The target is a bacterial YCII-related domain-containing protein.

Target sequence: MPELEQFLYVLRPARVEMITEGPTDREQEVVGRHFQHLKHLAADGIVLMAGRTSDSGADTMGHVVFEAESATAARRLMESDPAIIDGVMTATFYPYRVAVTGGAFAGKEHG

Starting nanobody, numbered sequentially rather than by an antibody scheme: QVQLQESGGGLVQAGGSLRLSCTTSGLTKLLMSLSWFRQAPGEEREFVGAIMGGVDDTDYADSVKGRFTISRDNAKNTFYLQMNSLKTEDTAVYYCAAAKWFYSSTERDYDYWGQGTQVTVSS

Predicted structure:
């Protein structure tokens, strides 16, 4: 079996007012599909964790840590995210390595 | 300011049904997720289920899957908890809670809470 590699993409709002003033109806729908997409990938074991910062400012960001067989496959997976496809968020892509995991984190069901 | 108000609680026989409502007001477009929690006397508050706005994505605690359904009516700014096949262990105060973004099963992730409505299931 080929060894899977780890990757990270960092999401930021394309329109800051989505965070500071609230989403439009279109933005709500896209963010909802983004959430469903991540839940499905996590259930399939592809997404290792996803989260976002809890702040309400312009520096707010989301994070998706996931596995893929290559950087090329990983970029295509990132580009399939509904938030990126529909331009509600932008992303920065990184090769990654999970260095430490906490037992309490691993023992909880994702919410 | 955001306000949540539950209603529809009461006494019901085991096997029966009840629908709870959670009416939202204030800056409600900032609220993308709504969850129901419940607390029996002497117990900790527990997650019942949640709905994500925009696409109506839902999730439920194992103890209520298949019996409870969450839905919403955006025109009325109201979310519902339809409770079917009720059991005595469903007796609790039911709370709605809202979050700006994504739902979770952790009560600390919710910024806004209703006052609760009592549901009592008799045998």
């Amino acid at each position: 079996m080929p060894e899977l590699e780890q990757f990270l993409y960092v999401l930021r709002p394309a329109r800051v007012e989505m965070i500071t003033e609230g989403p439009t109806d279109r933005e709500q729908e896209v963010v909802g599909r983004h959430f469903q997409h991540l839940k499905h990938l996590a259930a399939d074991g592809i997404v290792l964790m996803a989260g976002r910062t809890s702040d309400s400012g312009a520096d707010t960001m989301g994070h998706v840590v996931f596995e893929a067989e290559s950087a090329t496959a990983a970029r295509r997976l990132m580009e399939s995210d509904p938030a990126i496809i529909d331009g509600v968020m932008t992303a920065t892509f990184y090769p990654y390595r999970v260095a430490v995991t906490g037992g309490a984190f691993a023992g909880k069901e994702h919410g | 300011q955001v306000q949540l108000q539950e209603s529809g609680g009461g006494l019901v026989q085991a096997g029966g049904s009840l629908r709870l409502s959670c009416t939202t007001s204030g800056l409600t477009k900032l609220l993308m997720s709504l969850s129901w929690f419940r607390q029996a006397p002497g117990e900790e508050r527990e997650f019942v289920g949640a709905i994500m706005g925009g696409v109506d994505d839902t999730d439920y605690a194992d103890s209520v899957k298949g019996r409870f359904t969450i839905s919403r009516d955006n025109a009325k700014n109201t979310f519902y908890l339809q409770m079917n096949s009720l059991k005595t262990e469903d007796t609790a105060v039911y709370y709605c809670a809202a979050a700006k973004w994504f739902y979770s099963s952790t009560e600390r992730d919710y910024d806004y809470w209703g006052q609760g409505t009592q549901v009592t299931v008799s045998s």

All structures and outcomes described here are computed predictions, and none is a laboratory measurement.

## Mutant 1: K29->R and W101->D

Together, K29->R in CDR1 and W101->D in CDR3 are predicted to stabilize the complex relative to the starting design. The tryptophan lies against target M18, I19 and R52, whereas the aspartate forms a salt bridge with R52. Binder residue 29 goes from grazing target P23 and Q28 to resting on G22. Target Q28 also trades its packing with binder M32 for a hydrogen bond to the backbone of binder L31.

The charge pair plausibly helps, but neither mutation can take the credit alone. Both are kept in the reference, the best design so far, against which each new mutant is compared.

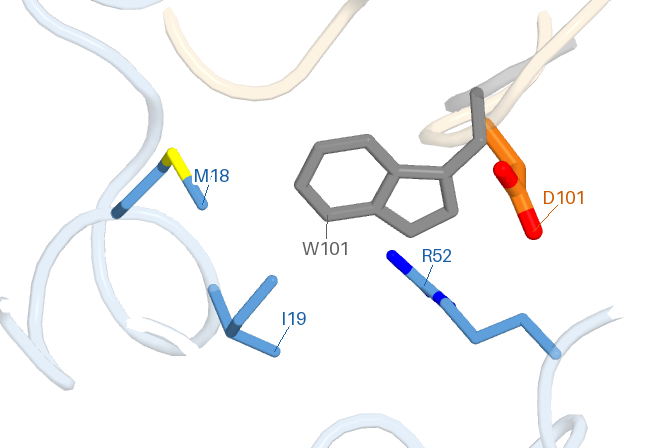
W101->D beside target M18, I19 and R52, with the old side chain gray, the new one orange and target residues blue. Dashes in these pictures mark polar contacts in a single prediction; the discussion ignores those that don't recur across predictions.

## Mutant 2: L31->T and D59->E

Combining L31->T in CDR1 with D59->E in CDR2 is predicted to destabilize the complex severely. The longer glutamate reaches target K39 for a salt bridge, where the aspartate has no steady partner, but binder T31 loses the backbone hydrogen bond to target Q28. That loss may outweigh the new charge pair, though either mutation could be responsible.

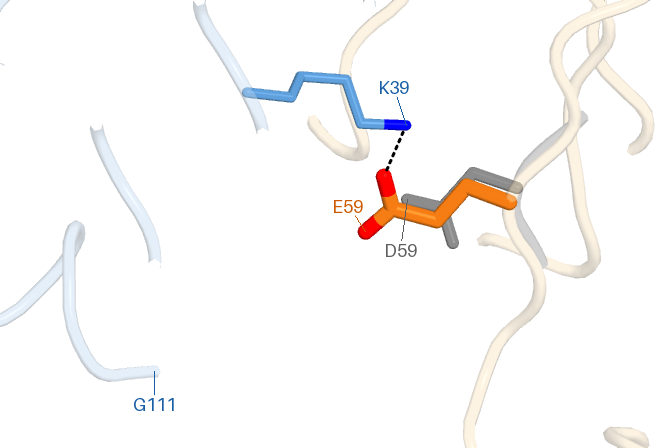
D59->E with target K39 and G111.

## Mutant 3: F102->G

F102->G in CDR3 brings a large predicted destabilization. In the reference, the ring sits against V31 and F35 on a target helix, and without it the nanobody cannot be placed reliably. Covering this hydrophobic patch probably anchors the loop, which glycine may also loosen.

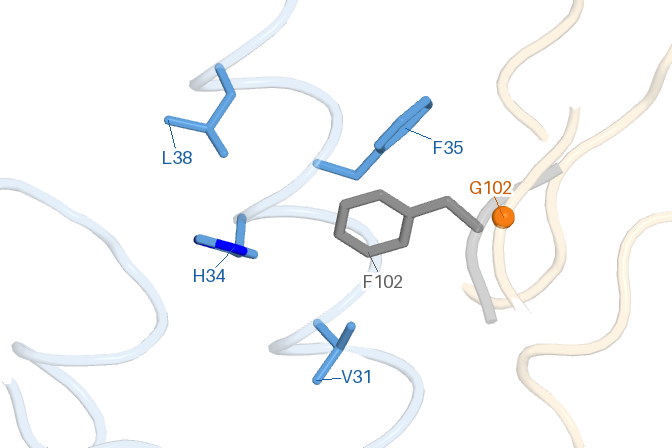
F102->G with target V31, H34, F35 and L38.

## Mutant 4: Y103->I

Next door, Y103->I is predicted to destabilize the complex greatly. Tyrosine both leans on target F35 and hydrogen bonds to target K39. The mutant has no dependable binding geometry to inspect, but isoleucine has neither a flat ring nor a hydroxyl, so hydrophobicity alone seems insufficient here.

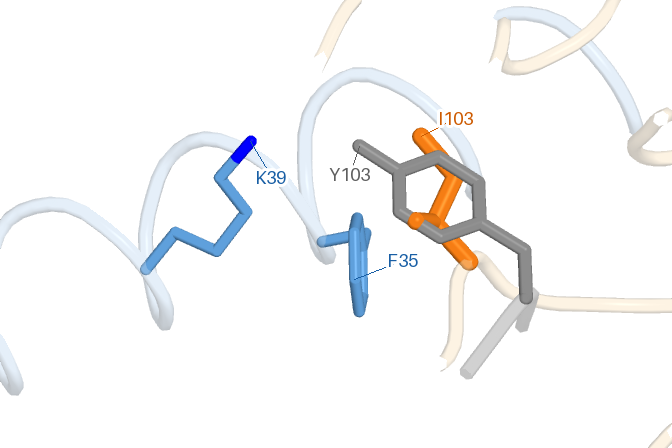
Y103->I beside target F35 and K39.

## Mutant 5: R29->L and G53->Y

With R29->L in CDR1 and G53->Y in CDR2, the complex is predicted to be less stable. Leucine gives up the arginine's packing against target G22 and only skims that loop. Tyrosine settles against target Q28, which glycine hardly reaches. The cost could lie in the loosened loop contact or in accommodating the tyrosine, and this pair cannot separate the two.

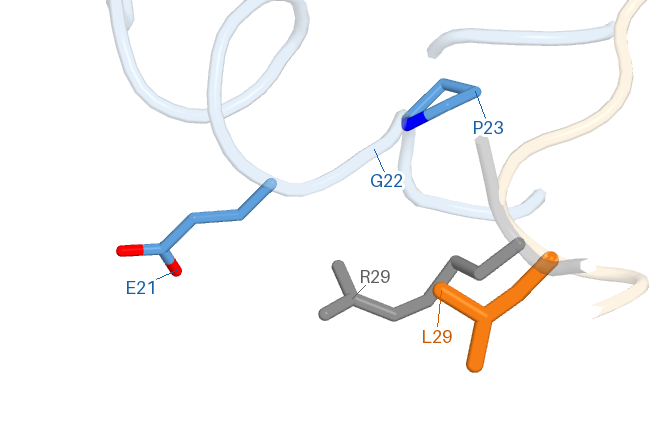
R29->L beside target E21, G22 and P23.

## Mutant 6: V55->A and D101->H

V55->A in CDR2 and D101->H in CDR3 are predicted to destabilize the complex sharply, leaving the nanobody's placement uncertain. In the reference, the valine nestles among target E29, G32, R33 and Q36, while the aspartate pairs with target R52. Alanine offers less surface and histidine lacks the negative charge, so two separate footholds may weaken at once.

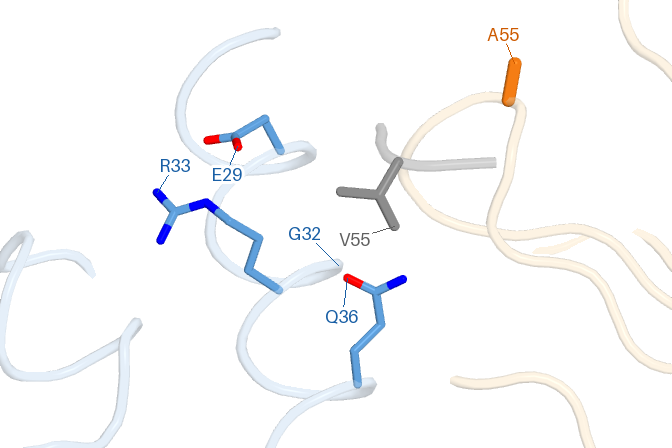
V55->A, with the mutant laid onto the reference pose, beside target E29, G32, R33 and Q36.

## Mutant 7: D101->Y and Y103->P

The CDR3 pair D101->Y and Y103->P is predicted to destabilize the complex. Binder Y101 replaces the salt bridge with packing against target R52 and S54, plus a hydrogen bond to the S54 backbone. Proline still meets target F35 but cannot hydrogen bond to K39. The new contacts apparently fail to repay the lost polar interactions with these basic residues.

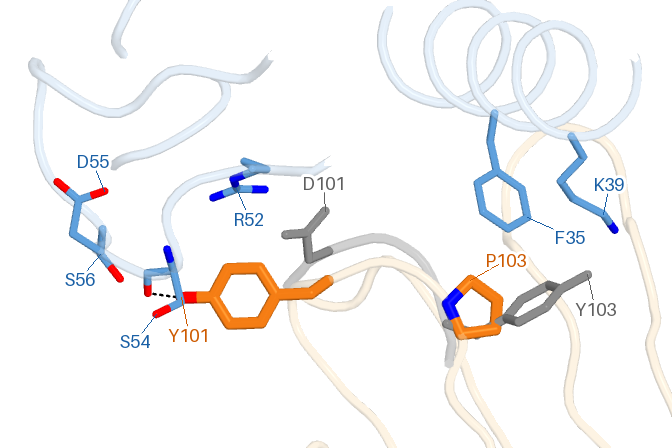
D101->Y and Y103->P with target F35, K39, R52 and S54.

## Mutant 8: G53->L

G53->L in CDR2 is predicted to stabilize the complex. Leucine packs against target Q28, which glycine only brushes, and binder M52 gains contact with target V31, although binder R29 comes off target G22. The side chain probably fills space along the glutamine's methylenes and seats CDR2 better on the helix. This mutant becomes the reference.

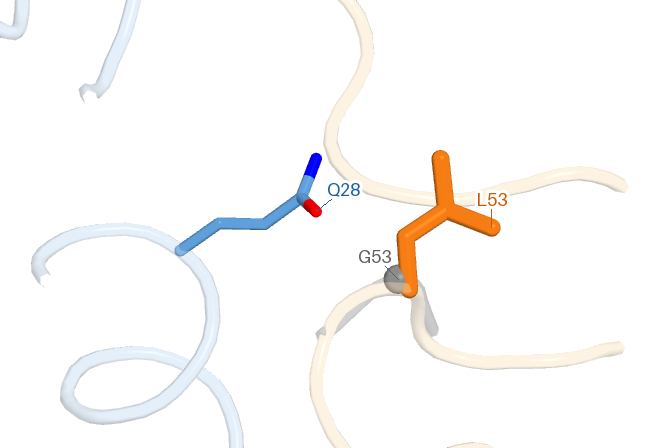
G53->L beside target Q28.

## Mutant 9: L53->F

L53->F leaves predicted stability essentially unchanged. The ring rests on target Q28 as leucine does, suggesting that either nonpolar shape serves and the extra bulk adds little. The reference keeps leucine.

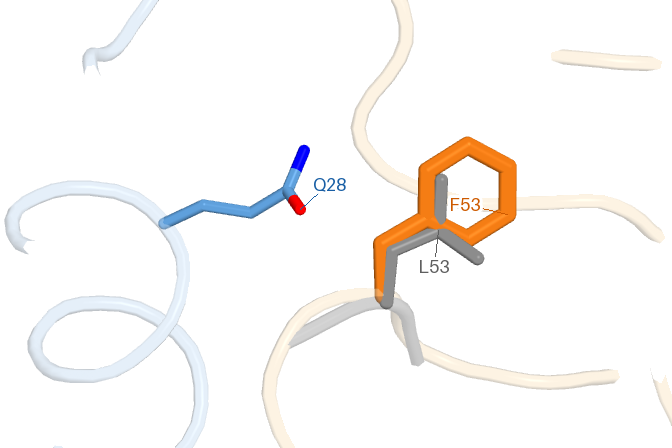
L53->F beside target Q28.

## Mutant 10: G54->A

G54->A in CDR2 is predicted to destabilize the complex strongly. The methyl group presses on target Q28 and E29, where glycine makes only light contact. Meanwhile binder M52 loses target V31 and G32, and binder L53 loses target Q28. Even a small side chain seems to wedge the loop away or alter its backbone turn.

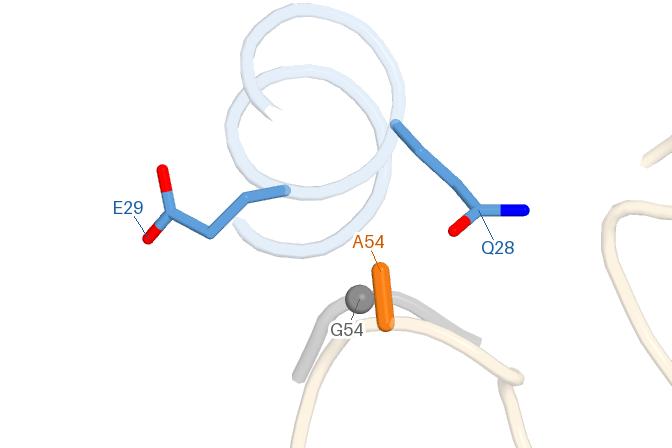
G54->A with target Q28 and E29.

## Mutant 11: L53->S

For L53->S, the prediction is a less stable complex. Serine scarcely reaches target Q28, and the loss spreads: binder M52 leaves target V31 and G32, and binder V55 leaves target Q36. A sizable nonpolar residue here appears to support its neighbors' packing as well as its own.

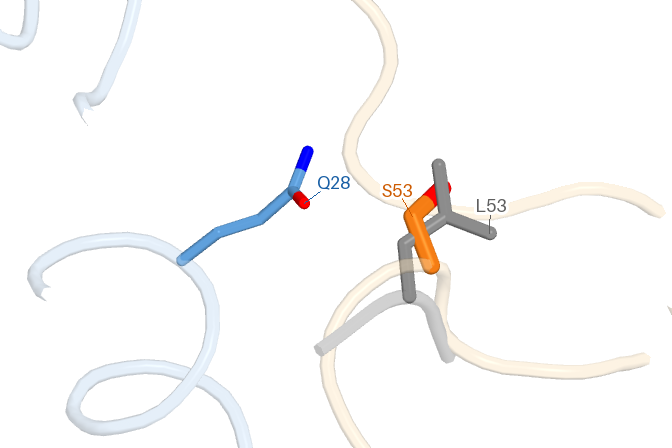
L53->S beside target Q28.

## Mutant 12: G54->T

G54->T carries a large predicted loss of stability. Unlike glycine, threonine packs against target Q28 and E29 and hydrogen bonds to the Q28 backbone. Yet binder M52 again loses target V31 and G32, and binder M32 loses target P23. As with alanine, local gains seem to displace more valuable packing.

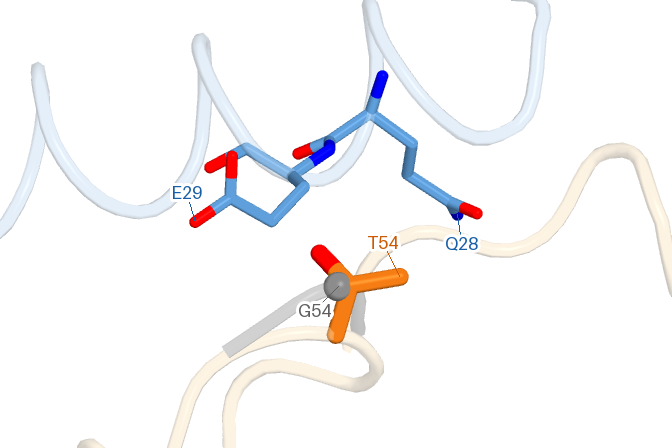
G54->T with target Q28 and E29.

## Mutant 13: L30->P and K100->N

L30->P in CDR1 and K100->N in CDR3 are predicted neither to stabilize nor to destabilize the complex appreciably. Proline exchanges leucine's contact with target E21 for P23, D25 and Q28, while binder residue 100 makes only glancing contacts before and after. Binder R29 regains target G22 but approaches the like charge of target R15, and binder L53 slips off target Q28. The gains and losses may cancel, and neither mutation is kept.

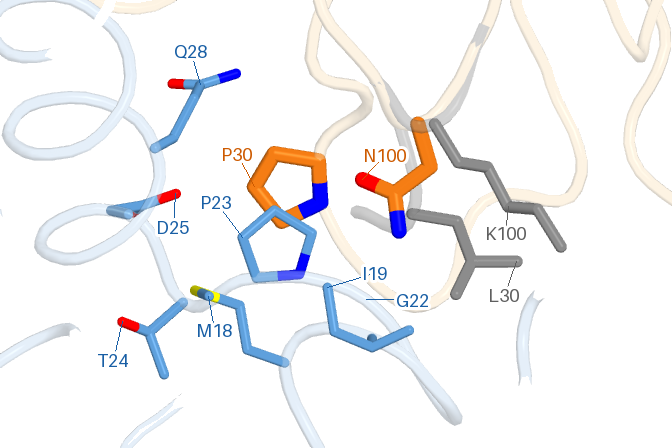
L30->P and K100->N, with the old binder laid onto the new pose, near target M18, I19, P23, D25 and Q28.

## Mutant 14: L30->S and M52->I

Pairing L30->S in CDR1 with M52->I in CDR2 is predicted to destabilize the complex severely. Methionine spans target V31, G32 and F35, but isoleucine retains only F35, perhaps because its branched chain has less reach. Serine forfeits the contact with target E21, so both mutations may contribute. A new salt bridge from binder D59 to target K39 does not rescue the mutant.

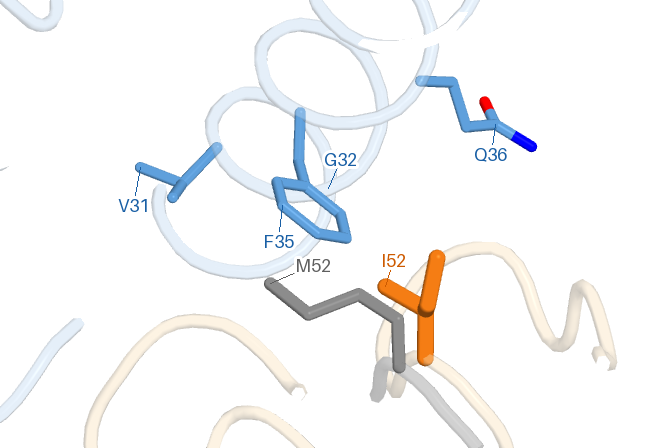
M52->I with target V31, G32, F35 and Q36.

## Mutant 15: L30->Q and G54->R

L30->Q with G54->R gives a far less stable predicted complex. Arginine forms a salt bridge with target D25 and hydrogen bonds to Q28, while the new glutamine only grazes target E21. Binder M52 and M32 lose the same contacts as with G54->T. That pattern points to a need for glycine at binder position 54, although L30->Q may add to the damage.

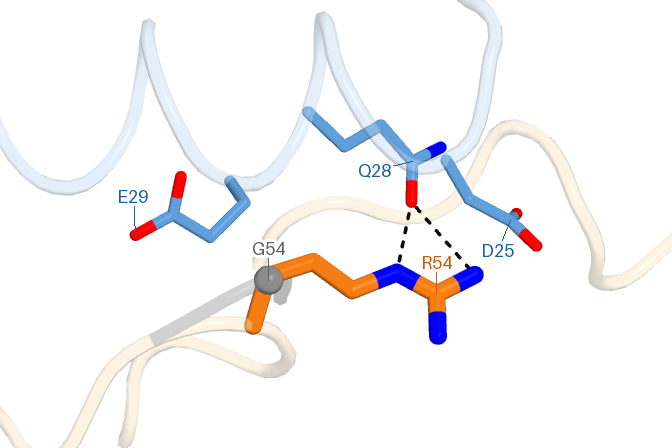
G54->R with target D25, Q28 and E29.

## Mutant 16: M52->N

M52->N is predicted to destabilize the complex. Asparagine stays against target G32 and hydrogen bonds to its backbone, but gives up V31 and F35. Binder M32, L53 and V55 also lose some of their packing. A short polar group seems a poor substitute for methionine's cover of this hydrophobic face.

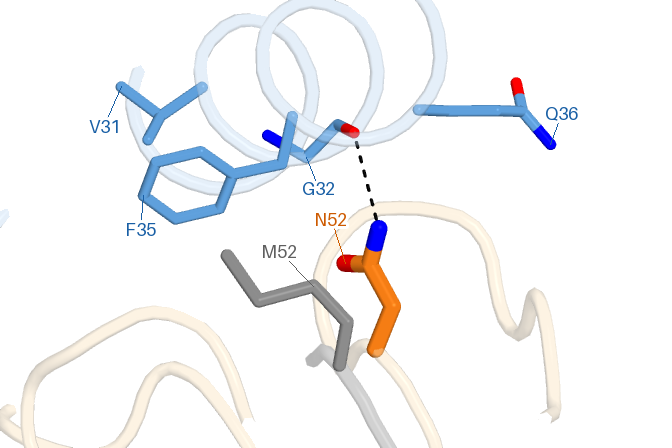
M52->N with target V31, G32, F35 and Q36.

## Mutant 17: M32->E

In CDR1, M32->E lowers the predicted stability of the complex. Methionine lies against target P23 and V31, which glutamate merely brushes. Binder M52 also loses target V31, and binder F102 loses target H34. A carboxylate is costly to strip of water and probably suits this nonpolar spot poorly.

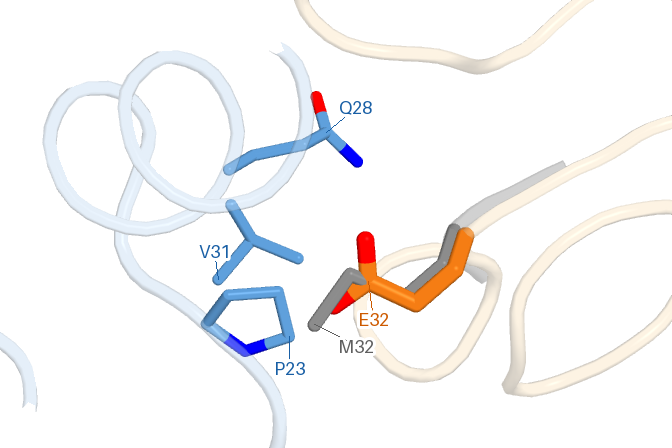
M32->E with target P23, Q28 and V31.

## Mutant 18: L31->Y and L53->Q

L31->Y in CDR1 and L53->Q in CDR2 are predicted to destabilize the complex. Both positions release target Q28: tyrosine loses the backbone hydrogen bond, and the new glutamine does not reproduce leucine's packing. Binder R29 gains a hydrogen bond to the backbone of target P23 and a salt bridge with target D25, apparently too little to compensate.

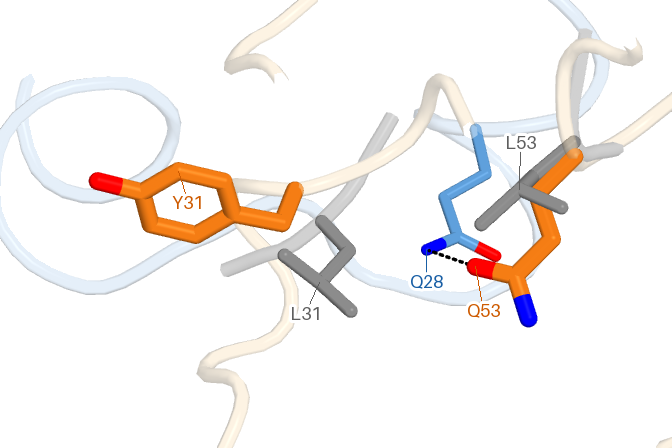
L53->Q and L31->Y beside target Q28.

## The final design

The best design is mutant 8, carrying K29->R, G53->L and W101->D. Together they are predicted to stabilize the complex greatly relative to the start, and the interface is modelled with confidence.

Final sequence: QVQLQESGGGLVQAGGSLRLSCTTSGLTRLLMSLSWFRQAPGEEREFVGAIMLGVDDTDYADSVKGRFTISRDNAKNTFYLQMNSLKTEDTAVYYCAAAKDFYSSTERDYDYWGQGTQVTVSS

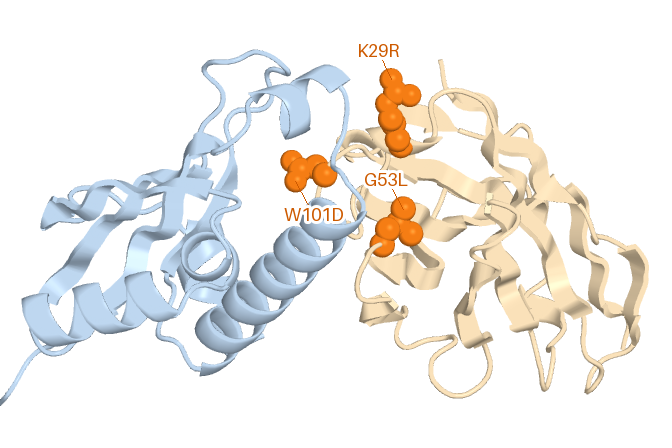
The whole final complex, with the target pale blue, the binder pale orange and side chains that differ from the start as orange spheres.

## What this target wants

The predictions favor a binder that covers the target helix from Q28 to K39 with nonpolar side chains and places polar partners around them. In CDR2, that means a long, flexible M52 across target V31, G32 and F35, leucine or phenylalanine at 53 against target Q28, and glycine at 54. Binder V55 extends the packing, while binder D57, never mutated here, engages target Q36 and K39.

In CDR3, the predictions favor aromatic F102 and Y103 around target F35, with the tyrosine also bonding to target K39. An acidic residue at 101 opposite target R52 looks useful, though it is never changed alone. In CDR1, they favor nonpolar M32 against target P23 and V31, and probably L31, whose backbone bonds to target Q28. Binder positions 30 and 100 tolerate at least the proline and asparagine pair.

The changes to avoid are adding a side chain at binder position 54, removing either of those aromatic rings, and putting polar residues at 32, 52 or 53. Extra hydrogen bonds and salt bridges repeatedly fail to improve predicted stability when the packing on the helix is lost.